The target is a cyclin from Halobacteriales: MYRASDHRAAADALASIEAAAEDLDLDEETASRAADLYLSHRPDADRSKPAVIATSLYVAGRTTGETRSQQRVAEVCDVSRFTIQQRYRDMLAAAGFETPGW

The starting design is a 91-residue minibinder: PIELTPEQQAEVLELMRQHTIPLSERGGGLSPKQIEEFINFASARMEEGVDIREVVLDLIEFLEDSYPDEHEEIMRIREELREEVMAIAAQ

The predicted pose of the binder on its target:
């Protein structure tokens, strides 16, 4: 259901995810998971794009067992680590993962 | 959900600060500025109505991320904060 411009925007984001995954030394499985998470949470506005990219990479690593720190992911993705902190639990829950209990 | 008054929220924020200082004094990890940045983040979350239990988990994840080799101490902090928060909320 993508227009050509939407497909290009998604392709740019997916390329960013692939590049960041390489910088984070993440396996192909985790990079693919991050891409899927991004597409499922695709932002309506470009200003949210880096936040969703970074959070997708963080959550993907958490779900595959290749955890990278929020600080490391934020540095690679050029966002604040609190951008990830603010979003990641909702993304985990939406992906069907149980969040840690109190 | 646990609801706290503004005064109780301030008390919890101070407890969070006090628990992180000993870790920061070991070197590495967090500077005093980064601790205050977290405290400001946590304060804003509580003002938005986020359950304090989620905010405590935010701190624990922040510490685990900042001090990956201090798991036992961080779990001790989690247990102490849980008890302290429940005591404050019961007032």
């Amino acid at each position: 259901m993508y227009r050509a411009s939407d497909h290009r925007a998604a392709a740019d984001a997916l390329a960013s995810i692939e590049a960041a995954a390489e910088d984070l030394d993440l396996d192909e499985e985790t990079a693919s998971r991050a891409a899927d998470l991004y597409l499922s949470h695709r932002p309506d506005a470009d200003r949210s794009k880096p936040a969703v990219i970074a959070t997708s990479l963080y959550v993907a690593g958490r779900t595959t067992g290749e955890t990278r720190s929020q600080q490391r992911v934020a540095e690679v993705c050029d966002v604040s680590r609190f951008t990830i902190q603010q979003r990641y639990r909702d993304m985990l829950a939406a992906a069907g993962f149980e969040t840690p209990g109190w | 959900p646990i609801e706290l008054t503004p005064e109780q929220q301030a008390e919890v924020l101070e407890l969070m600060r006090q628990h992180t200082i000993p870790l920061s004094e070991r070197g590495g990890g967090l500077s005093p500025k980064q601790i205050e940045e977290f405290i400001n983040f946590a304060s804003a979350r509580m003002e938005e109505g986020v359950d304090i239990r989620e905010v405590v988990l935010d701190l624990i994840e922040f510490l685990e991320d900042s001090y990956p080799d201090e798991h036992e101490e961080i779990m001790r902090i989690r247990e102490e904060l849980r008890e302290e928060v429940m005591a404050i909320a019961a007032q």

The site to consider on the target comprises the helical residues Gln70, Gln71, Arg81, Phe82, Gln85, Gln86, Tyr88 and Arg89, and the loop residues Ser69, Pro100, Gly101 and Trp102. Every structure and outcome here comes from computation, with no assay behind it. Each mutant is made from, and compared with, the parent sequence, meaning the best design so far. The starting design has no reliably predicted placement on the target.

D65N, in binder helix 3, receives a computed verdict of detrimental. Asparagine keeps roughly the shape of aspartate but drops its negative charge. The charge may therefore matter, although neither version docks clearly enough to identify a partner.

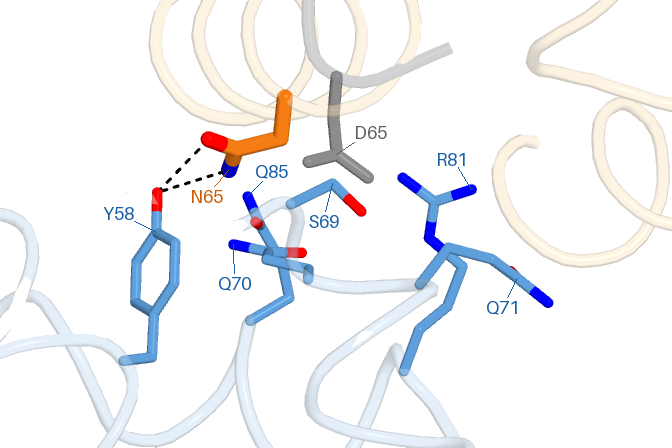
D65N, with the old side chain gray, the new one orange, and target residues including Ser69, Gln70, Gln71 and Arg81 blue. Dashes in these pictures mark polar contacts in a single prediction; the text follows the consensus of the predictions, so the two can differ.

Predicted binding by the E61D mutant resembles that of the parent sequence. This helix 3 side chain becomes one carbon shorter and stays acidic. Its contacts are uncertain in both forms, and Glu61 is retained.

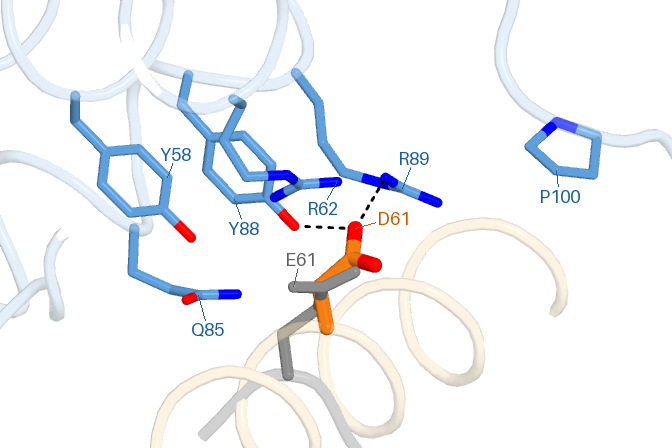
E61D, with target residues including Gln85, Tyr88 and Arg89.

Should F38R be adopted, the target is expected to be held more weakly. An aromatic ring on binder helix 2 gives way to a flexible, positive side chain. Lost hydrophobic packing is a possible cause, but there is no trustworthy complex to check it against.

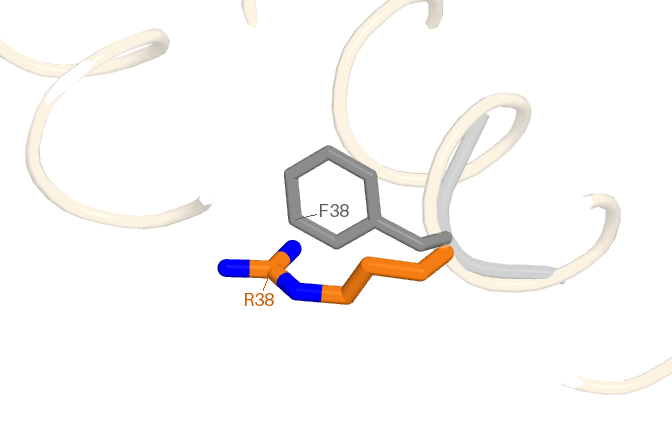
F38R, with the old binder laid onto the new pose and no target residue near enough to draw.

For D65I, the predicted effect is detrimental. Placement on the target remains uncertain. Still, both a neutral amide and a branched hydrocarbon now fall short of the binder's Asp65, which suggests a preference for an acid here.

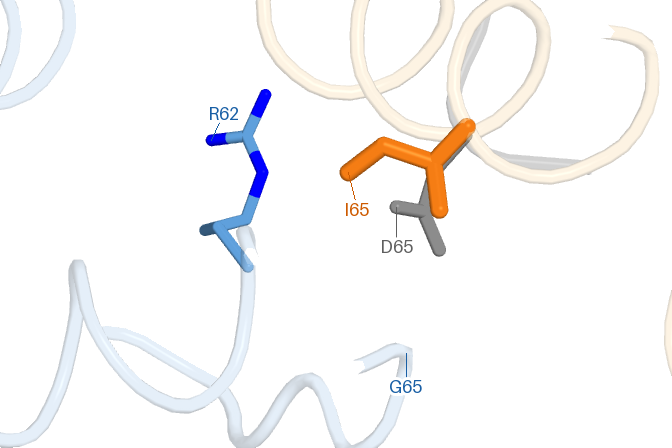
D65I, with the old binder laid onto the new pose, beside target Arg62 and Gly65.

Modelled binding by the F62L mutant trails that of the parent sequence. Leucine keeps this helix 3 position hydrophobic but lacks the broad face of the ring. With neither complex well defined, no particular contact can be blamed.

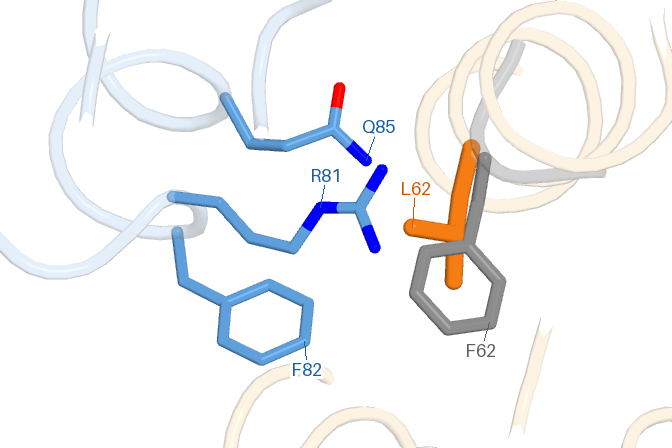
F62L, with target Arg81, Phe82 and Gln85.

With F41Y, the target should be held about as tightly, according to the prediction. The helix 2 ring survives and gains a hydroxyl, and the docking is still unresolved. The starting design remains the parent sequence.

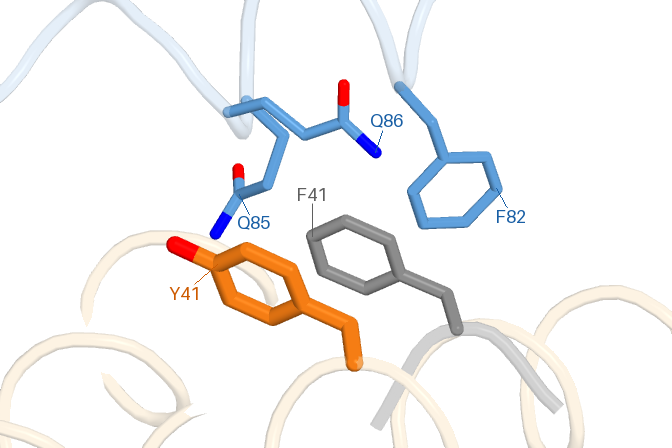
F41Y, with target Phe82, Gln85 and Gln86.

The computed verdict on S66D+R82K is beneficial. The binder now takes a definite position, in which Asp66 on helix 3 forms a salt bridge with target Arg81. On helix 4, Lys82 lies against target Trp102 and hydrogen-bonds to its backbone. Both pairings make chemical sense: an acid meets a base, and lysine offers a hydrocarbon stem for the ring and an amine for the backbone. The substitutions arrive together, so neither can take sole credit, and both are carried forward.

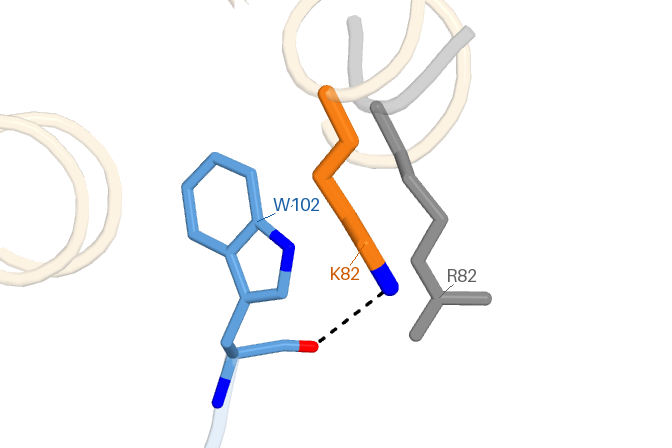
R82K, with target Trp102.

Predicted binding by the F41Q mutant falls behind that of the new parent sequence. The binder's Phe41 rests against target Phe82, Gln85 and Gln86, whereas with glutamine the complex is no longer dependably placed. Since tyrosine was tolerated earlier, an aromatic ring may be what this patch needs.

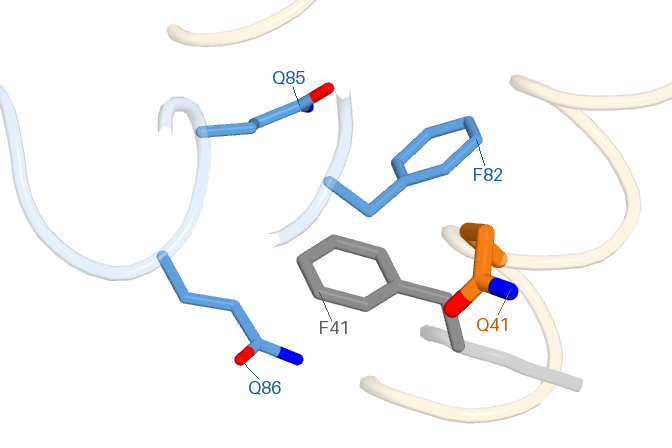
F41Q, with target Phe82, Gln85 and Gln86.

Should M86E be adopted, the predicted hold on the target stays about the same. On helix 4, methionine's packing against target Trp102 is exchanged for a hydrogen bond to the same residue. Binder Arg45 also ceases to sit near the similarly charged target Arg89. Gains and losses seem to cancel, and Met86 stays.

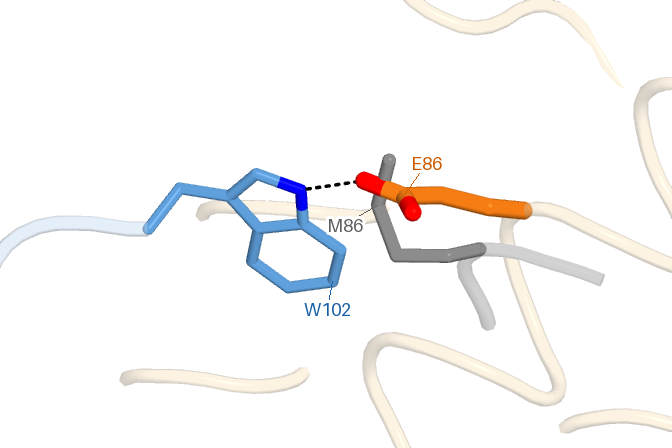
M86E, with target Trp102.

A10E is computed to be beneficial. Neither alanine nor glutamate at this helix 1 position touches the target consistently, so the contacts do not explain the gain. Glu10 joins the parent sequence.

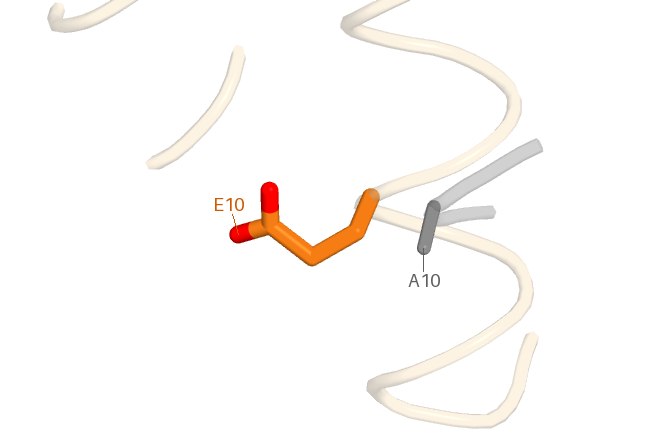
A10E, with no target residue near enough to draw.

Modelled binding by the K82S mutant lags far behind that of the parent sequence. Lys82 both packs against target Trp102 and bonds to its backbone, and with serine the binder has no convincing placement at all. Serine is probably too short to do either job.

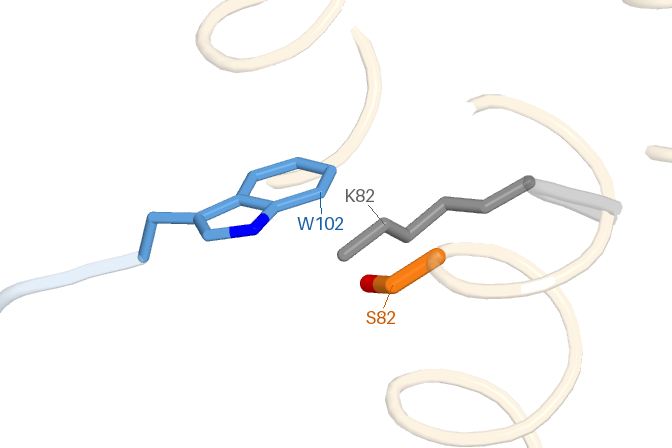
K82S, with target Trp102.

If E54R is adopted, a weaker hold is predicted. Glu54, on binder helix 3, makes a salt bridge and a backbone hydrogen bond with target Arg89. Arginine still touches that residue but sets positive charge beside positive charge, a likely reason for the loss. Elsewhere, binder Leu57 leaves target Pro100, and binder Asp58 trades packing against target Gln85 for a backbone hydrogen bond. Binder Arg45 no longer sits close to target Arg89, but any relief is insufficient.

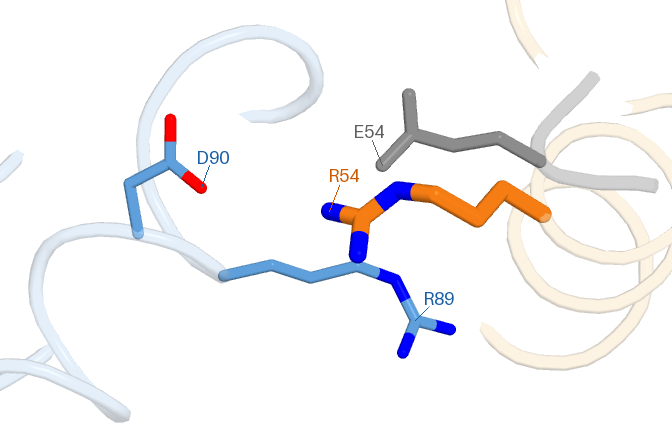
E54R, with target Arg89 and Asp90.

For D65E, the computed verdict is strongly beneficial. Both acids make the same set of contacts: they pack against target Ser69 and Gln70, hydrogen-bond to the backbone of Gln70 and Gln71, and form a salt bridge with Arg81. No new partner accounts for the gain, though the extra carbon may let the carboxylate reach these groups with less strain. A need for that carboxylate would also fit the earlier losses with asparagine and isoleucine. Glu65 is carried forward.

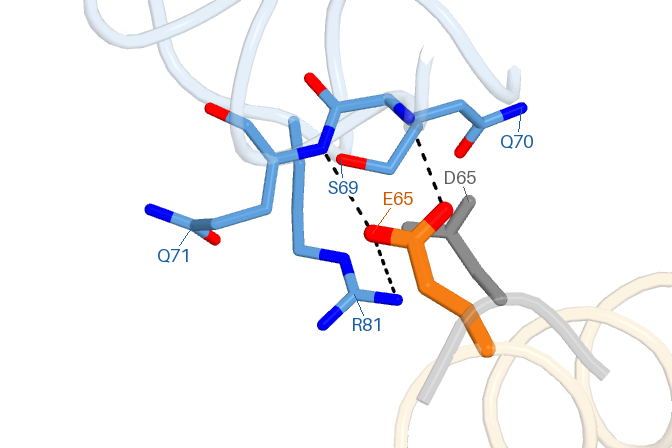
D65E, with target Ser69, Gln70, Gln71 and Arg81.

Predicted binding by the E37Q+F62W mutant trails that of the parent sequence. On helix 2, Gln37 touches target Phe82 just as Glu37 does. On helix 3, Trp62 keeps the packing against target Arg81 and Phe82 and adds a backbone hydrogen bond to Arg81. These contacts leave the decline unexplained, and the lost charge cannot be separated from the bulkier ring.

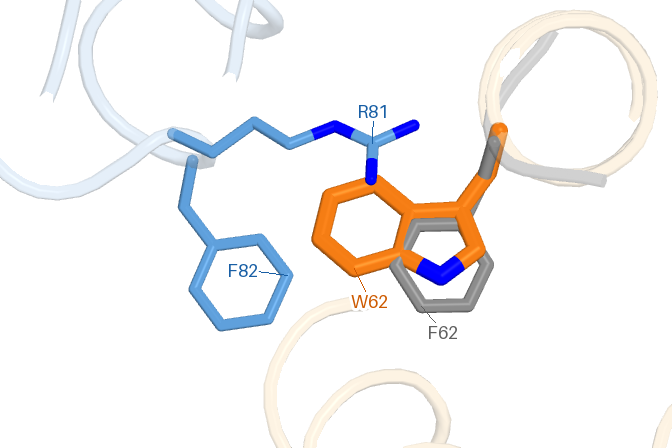
F62W, with target Arg81 and Phe82.

Should K82W be adopted, the target is expected to be held far more weakly. The new ring still meets target Trp102, but lysine's hydrogen bond to the backbone is gone. The binder also loses the salt bridge from Glu54 to target Arg89, the hydrogen bond from Arg78 to the backbone of target Gly101, and the packing of Val85 against target Trp102. Taken with the serine result, this suggests that the position needs a long, slender side chain with a hydrogen-bond donor at its tip.

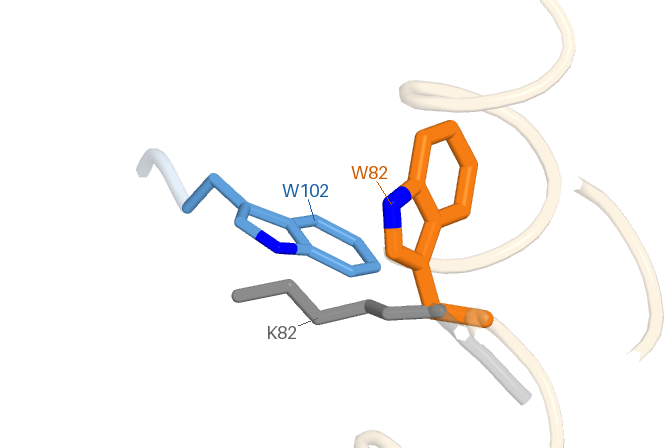
K82W, with target Trp102.

R45L+E65D is computed to be strongly detrimental. In the parent sequence, Arg45 on helix 2 leans on target Gln86 near the positive Arg89, while Glu65 engages target Ser69, Gln70, Gln71 and Arg81. The mutant cannot be placed with any certainty. Returning to aspartate undoes a large gain and plausibly contributes, but R45L is not tested alone, so its share is unknown.

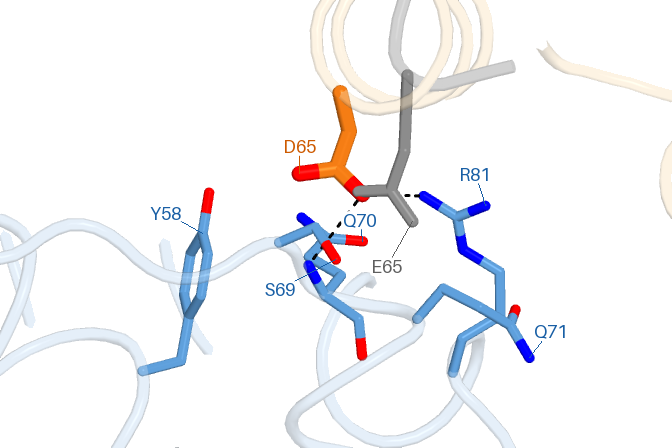
E65D, with target Tyr58, Ser69, Gln70, Gln71 and Arg81.

Modelled binding by the L57A+D58N mutant falls far short of that of the parent sequence. On helix 3, Leu57 spans target Arg89, Pro100, Gly101 and Trp102, whereas alanine reaches only Arg89 and Trp102. Asn58 still hydrogen-bonds to target Gln85 and adds a bond to its backbone, but gives up aspartate's packing there and its salt bridge with Arg89. Binder Glu54 loses its bonds to Arg89 as well. A new salt bridge from binder Glu61 to target Arg62 does not compensate, nor does the separation of binder Arg45 from target Arg89. Reduced packing and lost charge pairing may both contribute.

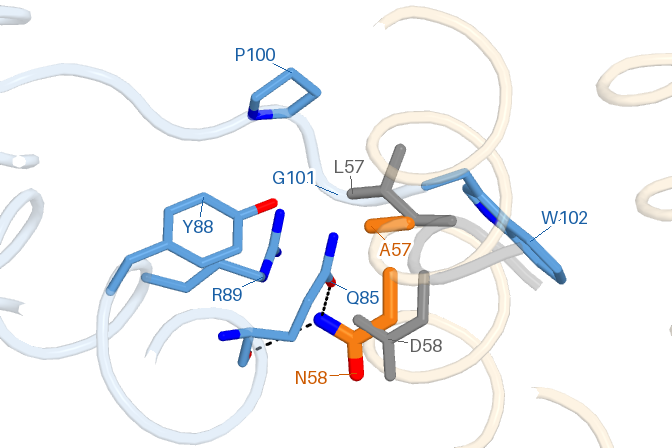
L57A+D58N, with target Gln85, Tyr88, Arg89, Pro100, Gly101 and Trp102.

The best design overall carries A10E+D65E+S66D+R82K, has a confidently modelled interface, and is predicted to bind far better than the start: PIELTPEQQEEVLELMRQHTIPLSERGGGLSPKQIEEFINFASARMEEGVDIREVVLDLIEFLEEDYPDEHEEIMRIREELKEEVMAIAAQ

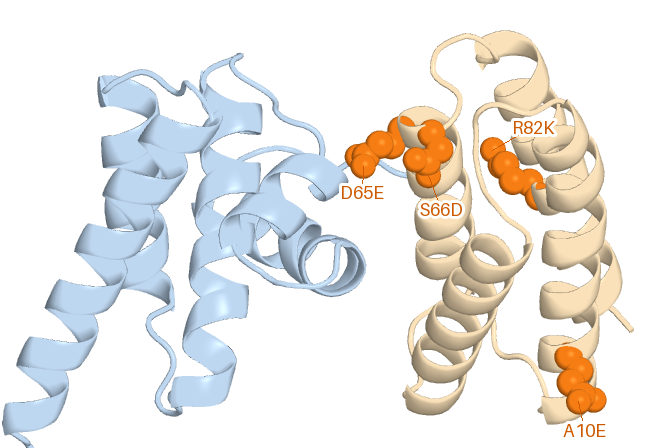
The whole final complex, with the target pale blue, the binder pale orange and the side chains that differ from the start as orange spheres.

The predictions favor a binder whose helix 3 presents acids to the target's arginines. Glu54, Asp58 and Glu61 pair with target Arg89, while Glu65 and Asp66 pair with target Arg81. Length counts at position 65, where glutamate does much better than aspartate. Away from the interface, Glu10 is favored for reasons that remain unclear.

The target's aromatic residues call for packing partners. Binder Phe38, Phe41 and Phe62 gather around target Phe82, and no replacement tried improves on phenylalanine, although tyrosine at 41 is tolerated in the starting design. Target Trp102 is met by binder Ile2, Arg53, Val56, Leu57, Val85 and Met86, while the long, basic Arg78 and Lys82 bond to the backbone of its loop.

The changes to avoid, on these predictions, are a positive charge at binder position 54, loss of the acid at 65, loss of the rings at 38, 41 or 62, and a very short or bulky residue at 82. The paired changes E37Q+F62W, R45L+E65D and L57A+D58N are disfavored too.